# Side chains at the interface of a minibinder and 3-hydroxyacyl-CoA dehydrogenase

The target is a bacterial 3-hydroxyacyl-CoA dehydrogenase, or possibly one domain of it.

Target sequence: MILKIEPLKPGEIVPAPLDIYRCNVVAEWVDYNNHMTEAAYLTAFGWASDVLFQYIGINDDYRAAGHSYYTVETHIIYEREADLDDKLRVTTQVLDFDAKRLHFNHEMFNVATNVRLSTCEQMLVHVDSQAAKSAPIPASVATALTAIKQSHGRLPTPPEIGRTMKIRQKN

Starting binder sequence: QELYEITRTFYLDDVERAARLKKGMRHLRQGVLLTIAKSEYDPKDDEQVLVVTGRGRFDDPSDFITKFFSAFMFVLQEVLTAN

In silico complex, binder last:
């Protein structure tokens, strides 16, 4: 996706969830069976995260000033395959944040069928990229995330959040 | 229900595909009437500026704004990815 959006304006009501990122499954994203590869799901989720970053004011200028969010943990659940040329959409629900951390969940859907394909839960840490150390978010980002968390907190918590991997017995 | 309106600016990095969007395009989706206008070229960036206005009657303003973004992105995806 090559779309850029302006940041959340003061007093603006926040959409819940964010449902902005759209893409097609491209040839670079598929294997010899034209199925989207495991790594390509994370690539698409990464572009969806960039939409959230733009929405809270973390754009190219912000990063050039020496600050960004770094991903420190990712949990992906693969539910259904995506095929070459499928149209995808990715939703984002901000779950929590503090002075340095950001916790959110993405869901990926096939646009044509509206079937959920995958989920991606992530934890991020705000950093001073020149110093390579954690740093608190500025007031503008905190204000945006406060509004987003208030809006998204009205949505149900996804059941996969915090789920550990283990072999589960049938019945 | 109350009438809600929002105007947001979007920047599209694919100028050739942006040409498929006609000036003043209107779409009604999910109860939101979208008007999409192409604004002037930004000489510092190689991007098409889109000014998008959504209007609709809703009980909940959060539902309106959610539908505004979803509706615009659906229209954009259909226009920009049509064969």
């Amino acid at each position: 996706m090559i779309l850029k959006i302006e940041p959340l304006k003061p007093g603006e009501i926040v959409p819940a969830p964010l449902d902005i990122y759209r893409c097609n499954v491209v040839a670079e994203w598929v294997d010899y069976n034209n199925h989207m590869t495991e790594a390509a799901y994370l690539t698409a989720f990464g572009w969806a995260s960039d939409v959230l970053f733009q929405y809270i004011g973390i754009n190219d200028d912000y990063r050039a000033a020496g600050h960004s969010y770094y991903t420190v943990e990712t949990h992906i659940i693969y539910e259904r395959e995506a095929d070459l040329d499928d149209k995808l959409r990715v939703t984002t629900q901000v779950l929590d944040f503090d002075a340095k951390r950001l916790h959110f969940n993405h869901e990926m859907f096939n646009v044509a069928t509206n079937v959920r394909l995958s989920t991606c839960e992530q934890m991020l840490v705000h950093v001073d990229s020149q110093a390579a150390k954690s740093a608190p978010i500025p007031a503008s980002v905190a204000t945006a995330l406060t509004a987003i968390k208030q809006s998204h907190g009205r949505l149900p918590t996804p059941p996969e959040i915090g789920r550990t991997m283990k072999i589960r017995q049938k019945n | 229900q109350e009438l809600y309106e929002i105007t947001r600016t979007f920047y599209l990095d694919d100028v050739e595909r942006a040409a498929r969007l006609k000036k003043g395009m209107r779409h009604l989706r999910q109860g939101v009437l979208l008007t999409i206008a192409k604004s002037e070229y930004d000489p510092k960036d190689d991007e098409q500026v889109l000014v998008v206005t959504g209007r609709g009657r809703f009980d909940d303003p959060s539902d309106f704004i959610t539908k505004f973004f979803s509706a615009f992105m659906f229209v954009l995806q259909e226009v920009l990815t049509a064969n």

Every structure and binding outcome here is a computer prediction, and none has been measured.

## The binder's first strand and the adjoining loop

Round 1 takes the starting binder as the template, the design to beat, and swaps Phe10 to Leu in its first strand. Predicted affinity is far lower. In the template, the phenyl ring rests against the target's Leu3 and Ile5, whereas the variant cannot be placed reliably on the target. Leucine is also hydrophobic, so the size or flat shape of the ring probably matters too.

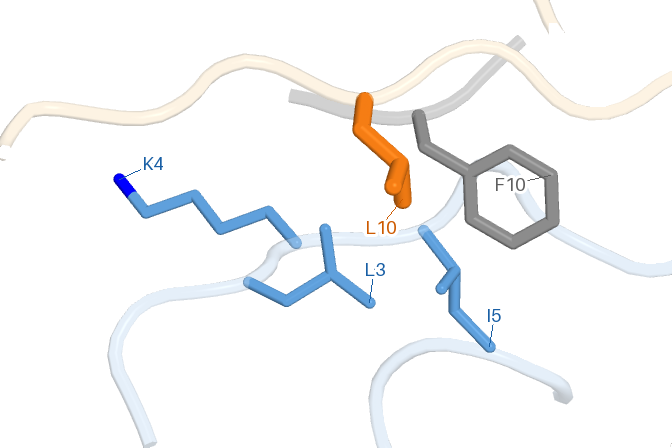
Binder Phe10 to Leu is overlaid on the template's pose, with the old side chain gray, the new one orange, and target Leu3, Lys4 and Ile5 blue. Only one of the repeated predictions is pictured each time, with dashes for its possible hydrogen bonds; a bond that most other predictions lack is treated as absent in the text.

Round 2 changes Arg8 to Trp on the same strand, and predicted affinity drops steeply. The arginine forms salt bridges with target Glu6 and Glu12, lies against Glu6, and hydrogen bonds to the backbone of Glu6 and Pro7. With tryptophan, no dependable binding arrangement emerges. A bulky, neutral ring seems a poor substitute for a flexible positive group beside this acidic patch.

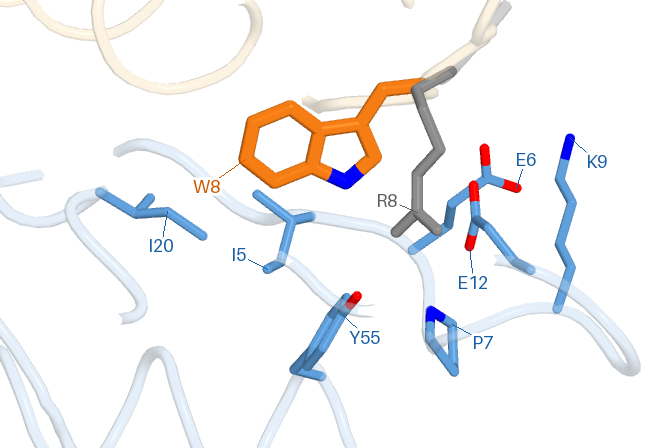
Binder Arg8 to Trp is laid onto the template's pose near target Glu6, Pro7 and Glu12.

In round 3, the swap is Asp14 to Leu, in the binder loop after the strand. The variant has lower predicted affinity. Asp14 has no lasting contact with the target, and the variant's placement is uncertain, so contacts do not explain the loss. Aspartate often stabilizes turns, and it may help shape this loop.

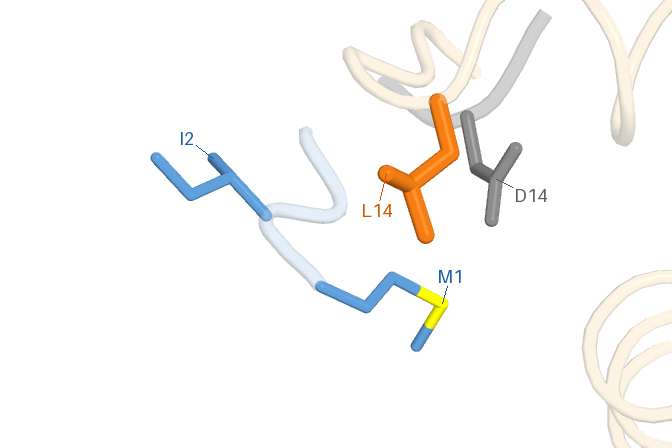
Binder Asp14 to Leu appears with target Met1 and Ile2.

Round 4 returns to the strand with Phe10 to Asn, giving a predicted affinity far below the template's. The complex is no longer well defined. A small polar amide would cover target Leu3 and Ile5 poorly, and those side chains offer no hydrogen bonds to repay it for shedding water.

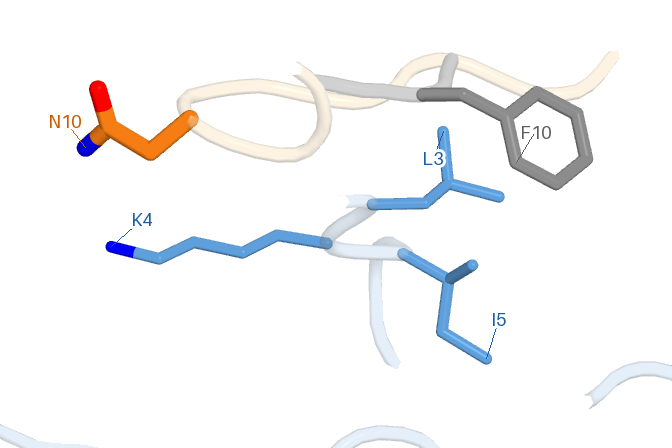
Binder Phe10 to Asn is superimposed on the template's pose beside target Leu3, Lys4 and Ile5.

Round 5 tries Arg8 to Met. Predicted affinity is much lower, and the binder has no clear position on the target. Methionine keeps much of arginine's length and flexibility but cannot form salt bridges with target Glu6 and Glu12. This suggests that the charged, hydrogen-bonding tip is the valuable part of the side chain.

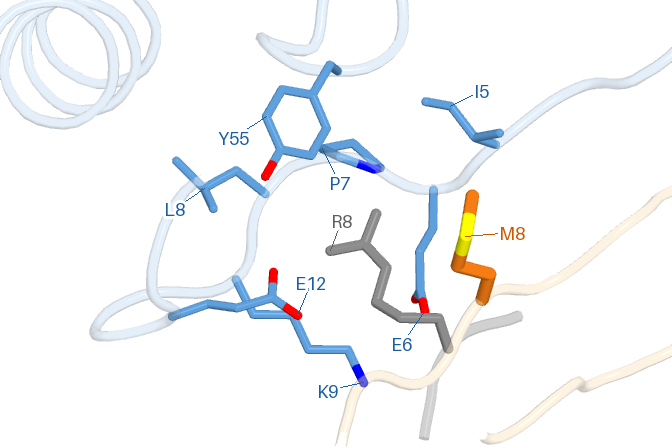
Binder Arg8 to Met is set onto the template's pose, with target Glu6, Pro7 and Glu12 among the residues drawn.

Round 6 swaps Phe10 to Val, which lowers predicted affinity, though less severely than leucine or asparagine does. Again, no trustworthy structure shows what replaces the ring's packing on target Leu3 and Ile5. Valine is smaller than leucine, so size alone cannot explain the order. Its preference for strands may partly offset the missing ring.

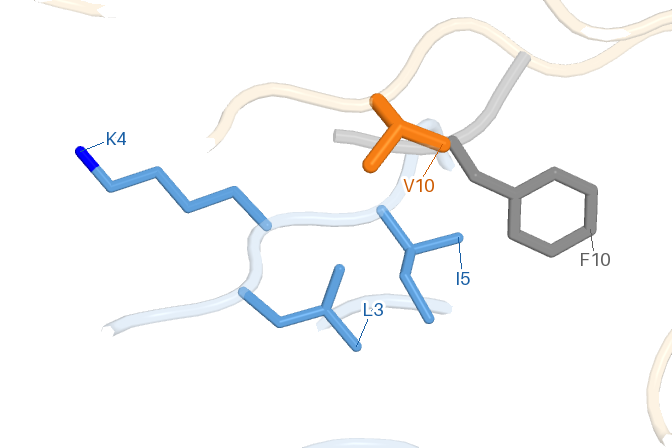
Binder Phe10 to Val is shown next to target Leu3, Lys4 and Ile5.

## Along the binder's second helix

Round 7 moves to the second helix with Met73 to Ile, and predicted affinity is about the same. Methionine touches target Leu3, Ile20 and Arg22, while the shorter isoleucine keeps Ile20 and Arg22. Elsewhere, binder Thr9 gains a hydrogen bond to target Glu6, but the salt bridges from binder Arg8 to Glu6 and from binder Glu78 to target Lys87 disappear. Gains and losses may roughly cancel, and the template keeps Met73.

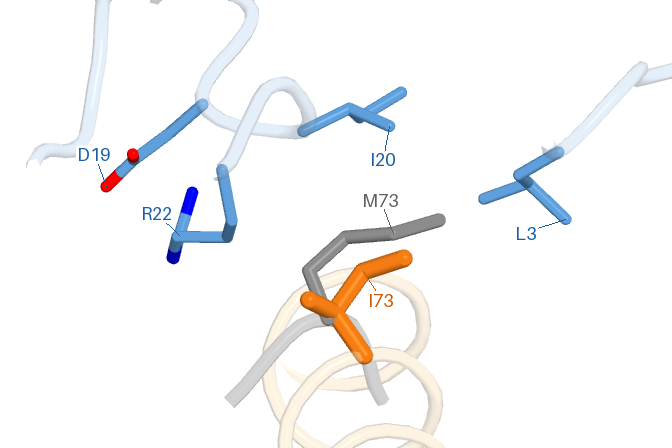
Binder Met73 to Ile is drawn among target Leu3, Asp19, Ile20 and Arg22.

Round 8 changes Pro61 to Leu at the start of this helix. The result is far lower predicted affinity. Proline sits against target Ile13, and the leucine variant has no convincing docked position. Since leucine could also supply a nonpolar contact, the likelier loss is proline's rigid backbone, which often suits the first turn of a helix.

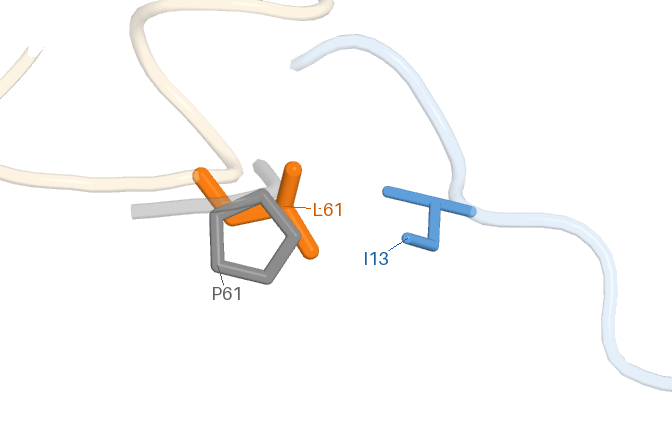
Binder Pro61 to Leu is shown beside target Ile13.

Round 9, Thr81 to Gln at the helix's other end, leaves predicted affinity essentially unchanged. Threonine leans on target Asn24, and glutamine hydrogen bonds to it instead. Binder Asp13 also picks up target Met1, while binder Glu78 loses its salt bridge to target Lys87. A hydrogen bond near the rim competes with water, which may be why it adds little. The swap is not kept.

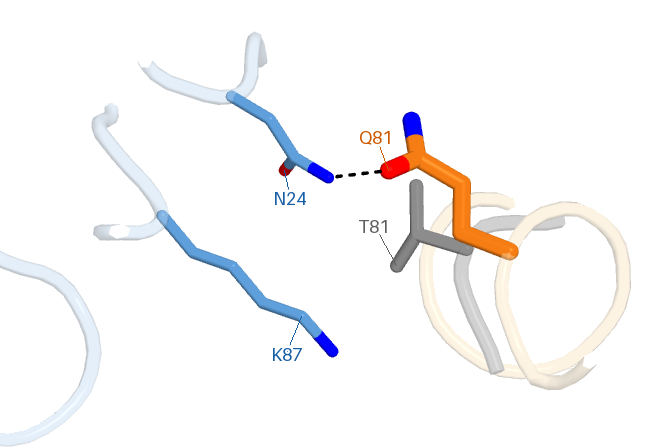
Binder Thr81 to Gln appears alongside target Asn24 and Lys87.

Round 10 swaps Ser62 to Val near the start of the helix. Predicted affinity is far higher. Serine only grazes target Ile13, Val14, Ala16 and Ser151, whereas valine settles against Ile13, Ala16 and Arg154. Its branched hydrocarbon side chain plausibly fills a largely nonpolar space that serine leaves open.

Farther along, binder Ser70 gains contact with target Asp19 and a backbone hydrogen bond to target Arg22, and binder Gln77 gains a hydrogen bond to target Asn24. The helix as a whole may therefore sit more snugly. The Val62 variant becomes the template.

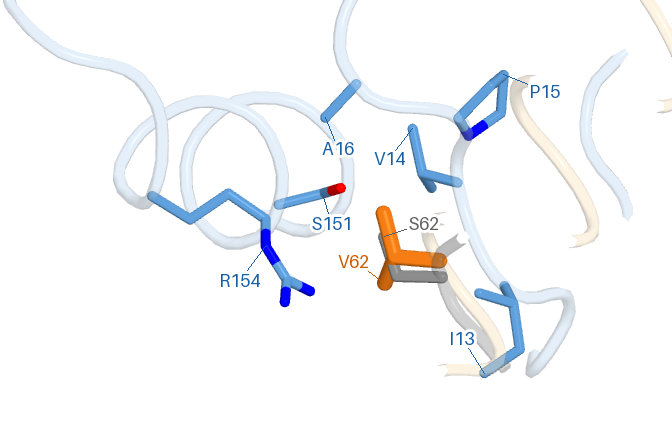
Binder Ser62 to Val is shown with target Ile13, Val14, Pro15, Ala16, Ser151 and Arg154.

## Across the strand and the helix face

Round 11 changes Thr9 to Tyr in the first strand of the new template, and predicted affinity falls sharply. Threonine packs against target Glu6 and hydrogen bonds to it through the backbone, but tyrosine holds no stable contact. Binder Arg8 also stops packing on Glu6, and binder Ser70 loses its packing on target Asp19 and its backbone bond to target Arg22. Replacing a compact, strand-favoring residue with a large ring appears to disturb both strand and helix.

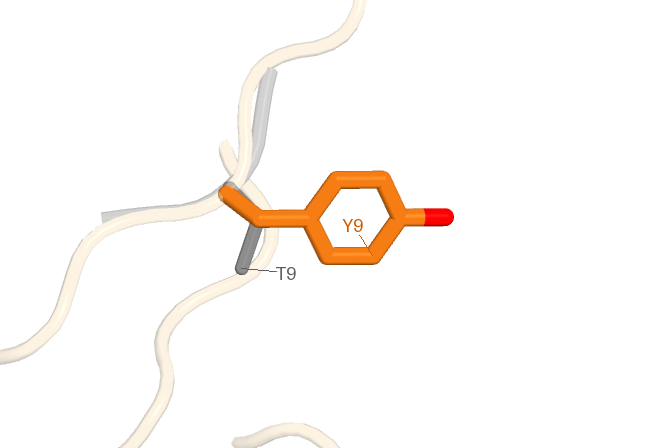
Binder Thr9 to Tyr is shown with the old binder laid onto the new pose and no target residue near enough to draw.

In round 12, Phe69 to Tyr on the second helix makes little difference to predicted affinity. Either ring lies against target Pro15 and Ile20, so the added hydroxyl seems to be tolerated without being useful. New contacts appear around the first strand, including binder Leu12 with target Met1, but bring no clear benefit. Phe69 stays.

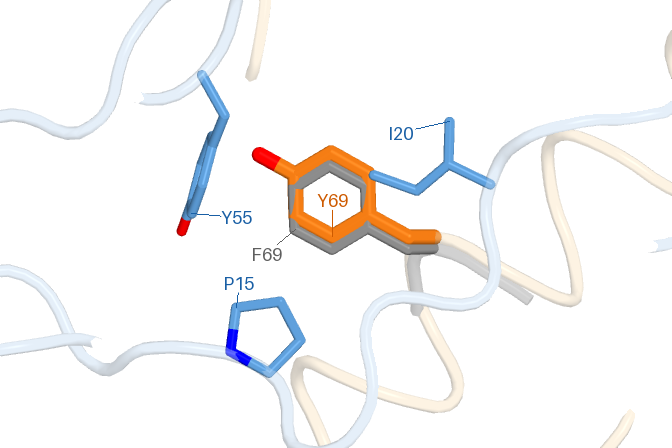
Binder Phe69 to Tyr is drawn with target Pro15, Ile20 and Tyr55.

Round 13 tests Phe74 to Asp, and predicted affinity stays about level with the template's. The ring's contact with target Val111 gives way to a salt bridge with target Arg22, which also gains a hydrogen bond from binder Ser70. Meanwhile, binder Glu78 loses its salt bridge to target Lys87. This looks like an even trade, and the template is unchanged.

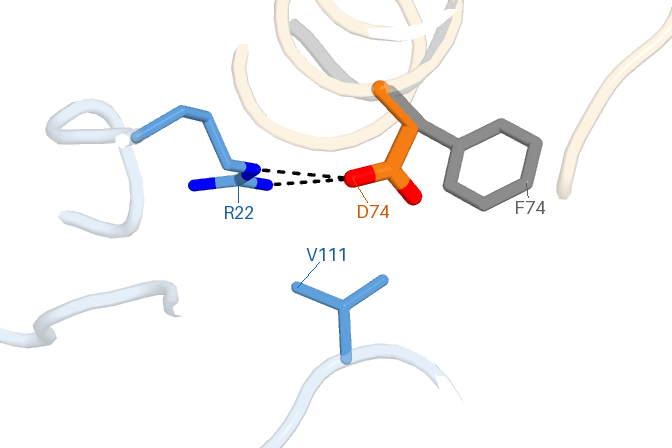
Binder Phe74 to Asp is shown near target Arg22 and Val111.

Round 14 shortens a helix side chain with Ile65 to Val. There is no appreciable change in predicted affinity. Valine still reaches target Ile13 and Pro15, although some other packing is lost, including binder Pro61 on Ile13. A smaller branched hydrophobic residue seems adequate here, but the template retains isoleucine.

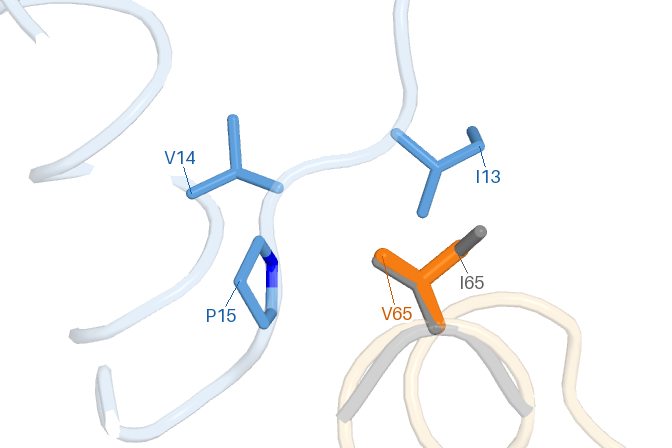
Binder Ile65 to Val appears beside target Ile13, Val14 and Pro15.

Round 15 swaps Phe74 to Asn, and predicted affinity is higher. Asparagine gives up the contact with target Val111 and hydrogen bonds to target Arg22. Binder Leu12 and Asp13 now touch target Met1, and Asp13 adds a hydrogen bond to the backbone of target Ile2. In exchange, binder Arg8 loses its packing and backbone bond with target Glu6, and binder Leu76 leaves target Leu3.

Aspartate also reaches Arg22 without a predicted gain, so that contact alone is not the explanation. A neutral amide may cost less to bury partly, or may sit more comfortably near the binder's own Glu78. Asn74 joins Val62 in the template.

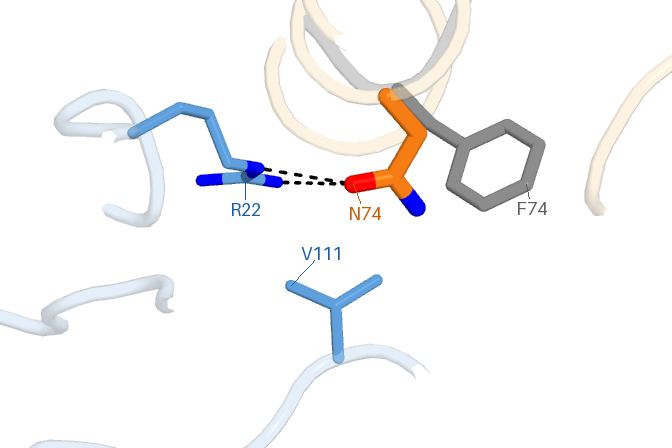
Binder Phe74 to Asn is shown near target Arg22 and Val111.

With Met73 to Trp in round 16, predicted affinity is far lower than that of the updated template. Of methionine's target partners, Leu3, Ile20 and Arg22, tryptophan keeps only Arg22. Binder Arg8 regains contacts with target Glu6, but binder Glu47 no longer packs on target Lys4, and binder Ser70 loses a hydrogen bond to target Asp19. Given that isoleucine is tolerated in the starting binder, the rigid indole is probably too large for this site.

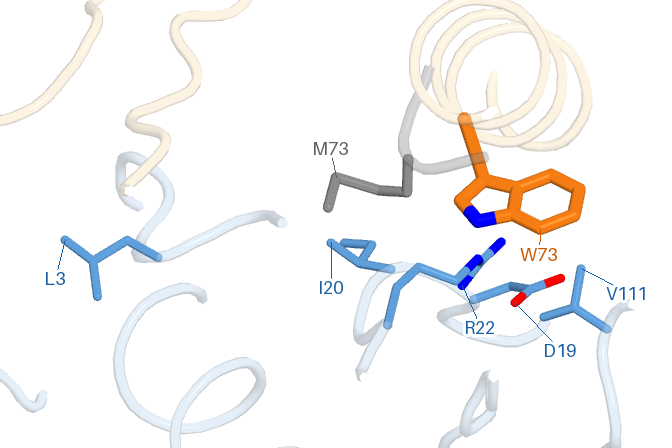
Binder Met73 to Trp is drawn among target Leu3, Asp19, Ile20, Arg22 and Val111.

Round 17 changes Arg8 to Tyr in the first strand, with a large fall in predicted affinity. In this template, arginine's contact is a salt bridge to target Glu12, and the tyrosine variant cannot be positioned with confidence. Like tryptophan and methionine, tyrosine is uncharged, which again points to the positive charge as the feature that matters.

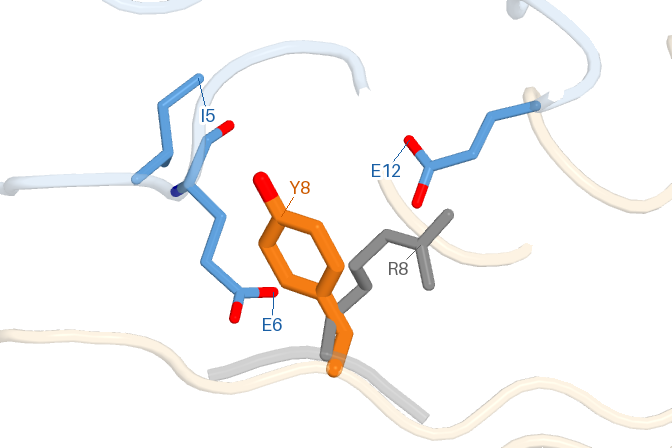
Binder Arg8 to Tyr is overlaid on the template's pose next to target Ile5, Glu6 and Glu12.

## The interface as a whole

The best design of the series carries Ser62 to Val and Phe74 to Asn. Its predicted affinity is far higher than the starting binder's, and its interface is modelled with confidence.

Final binder sequence: QELYEITRTFYLDDVERAARLKKGMRHLRQGVLLTIAKSEYDPKDDEQVLVVTGRGRFDDPVDFITKFFSAFMNVLQEVLTAN

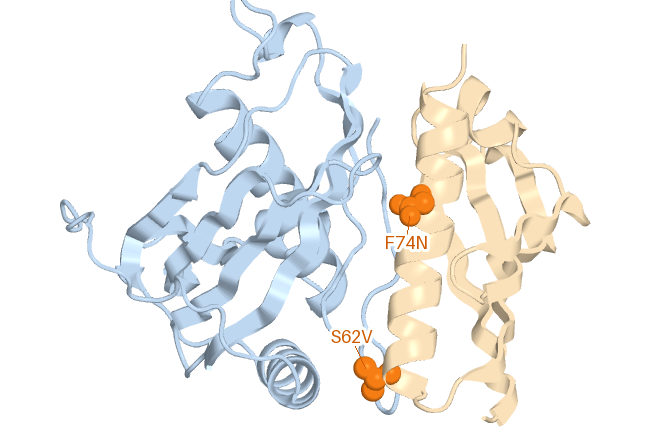
The whole final complex shows the target in pale blue and the binder in pale orange, with the changed side chains, Val62 and Asn74, as orange spheres.

The predictions favor a binder that pairs a strand with the target's N-terminal segment, using backbone hydrogen bonds from binder Tyr11 and Asp13 to target Lys4 and Ile2. On that strand, they favor a positive Arg8 facing target Glu12, a compact Thr9 beside target Glu6, and an aromatic Phe10 over target Leu3 and Ile5. Binder Asp14 is preferred to leucine despite lacking a steady contact.

On the helix, they favor nonpolar side chains of suitable size against the target stretch from Ile13 to Ile20. That means proline at binder position 61, valine at 62, isoleucine or valine at 65, phenylalanine or tyrosine at 69, and methionine or isoleucine at 73. Around target Arg22, the best design uses neutral polar residues, Ser70, Asn74 and Gln77, while binder position 81 appears to accept threonine or glutamine.

The changes predicted to cost most, and so the ones to avoid, are removing the charge at binder position 8, the ring at 10 or the proline at 61, leaving serine at 62, and putting a bulky aromatic at 9 or 73.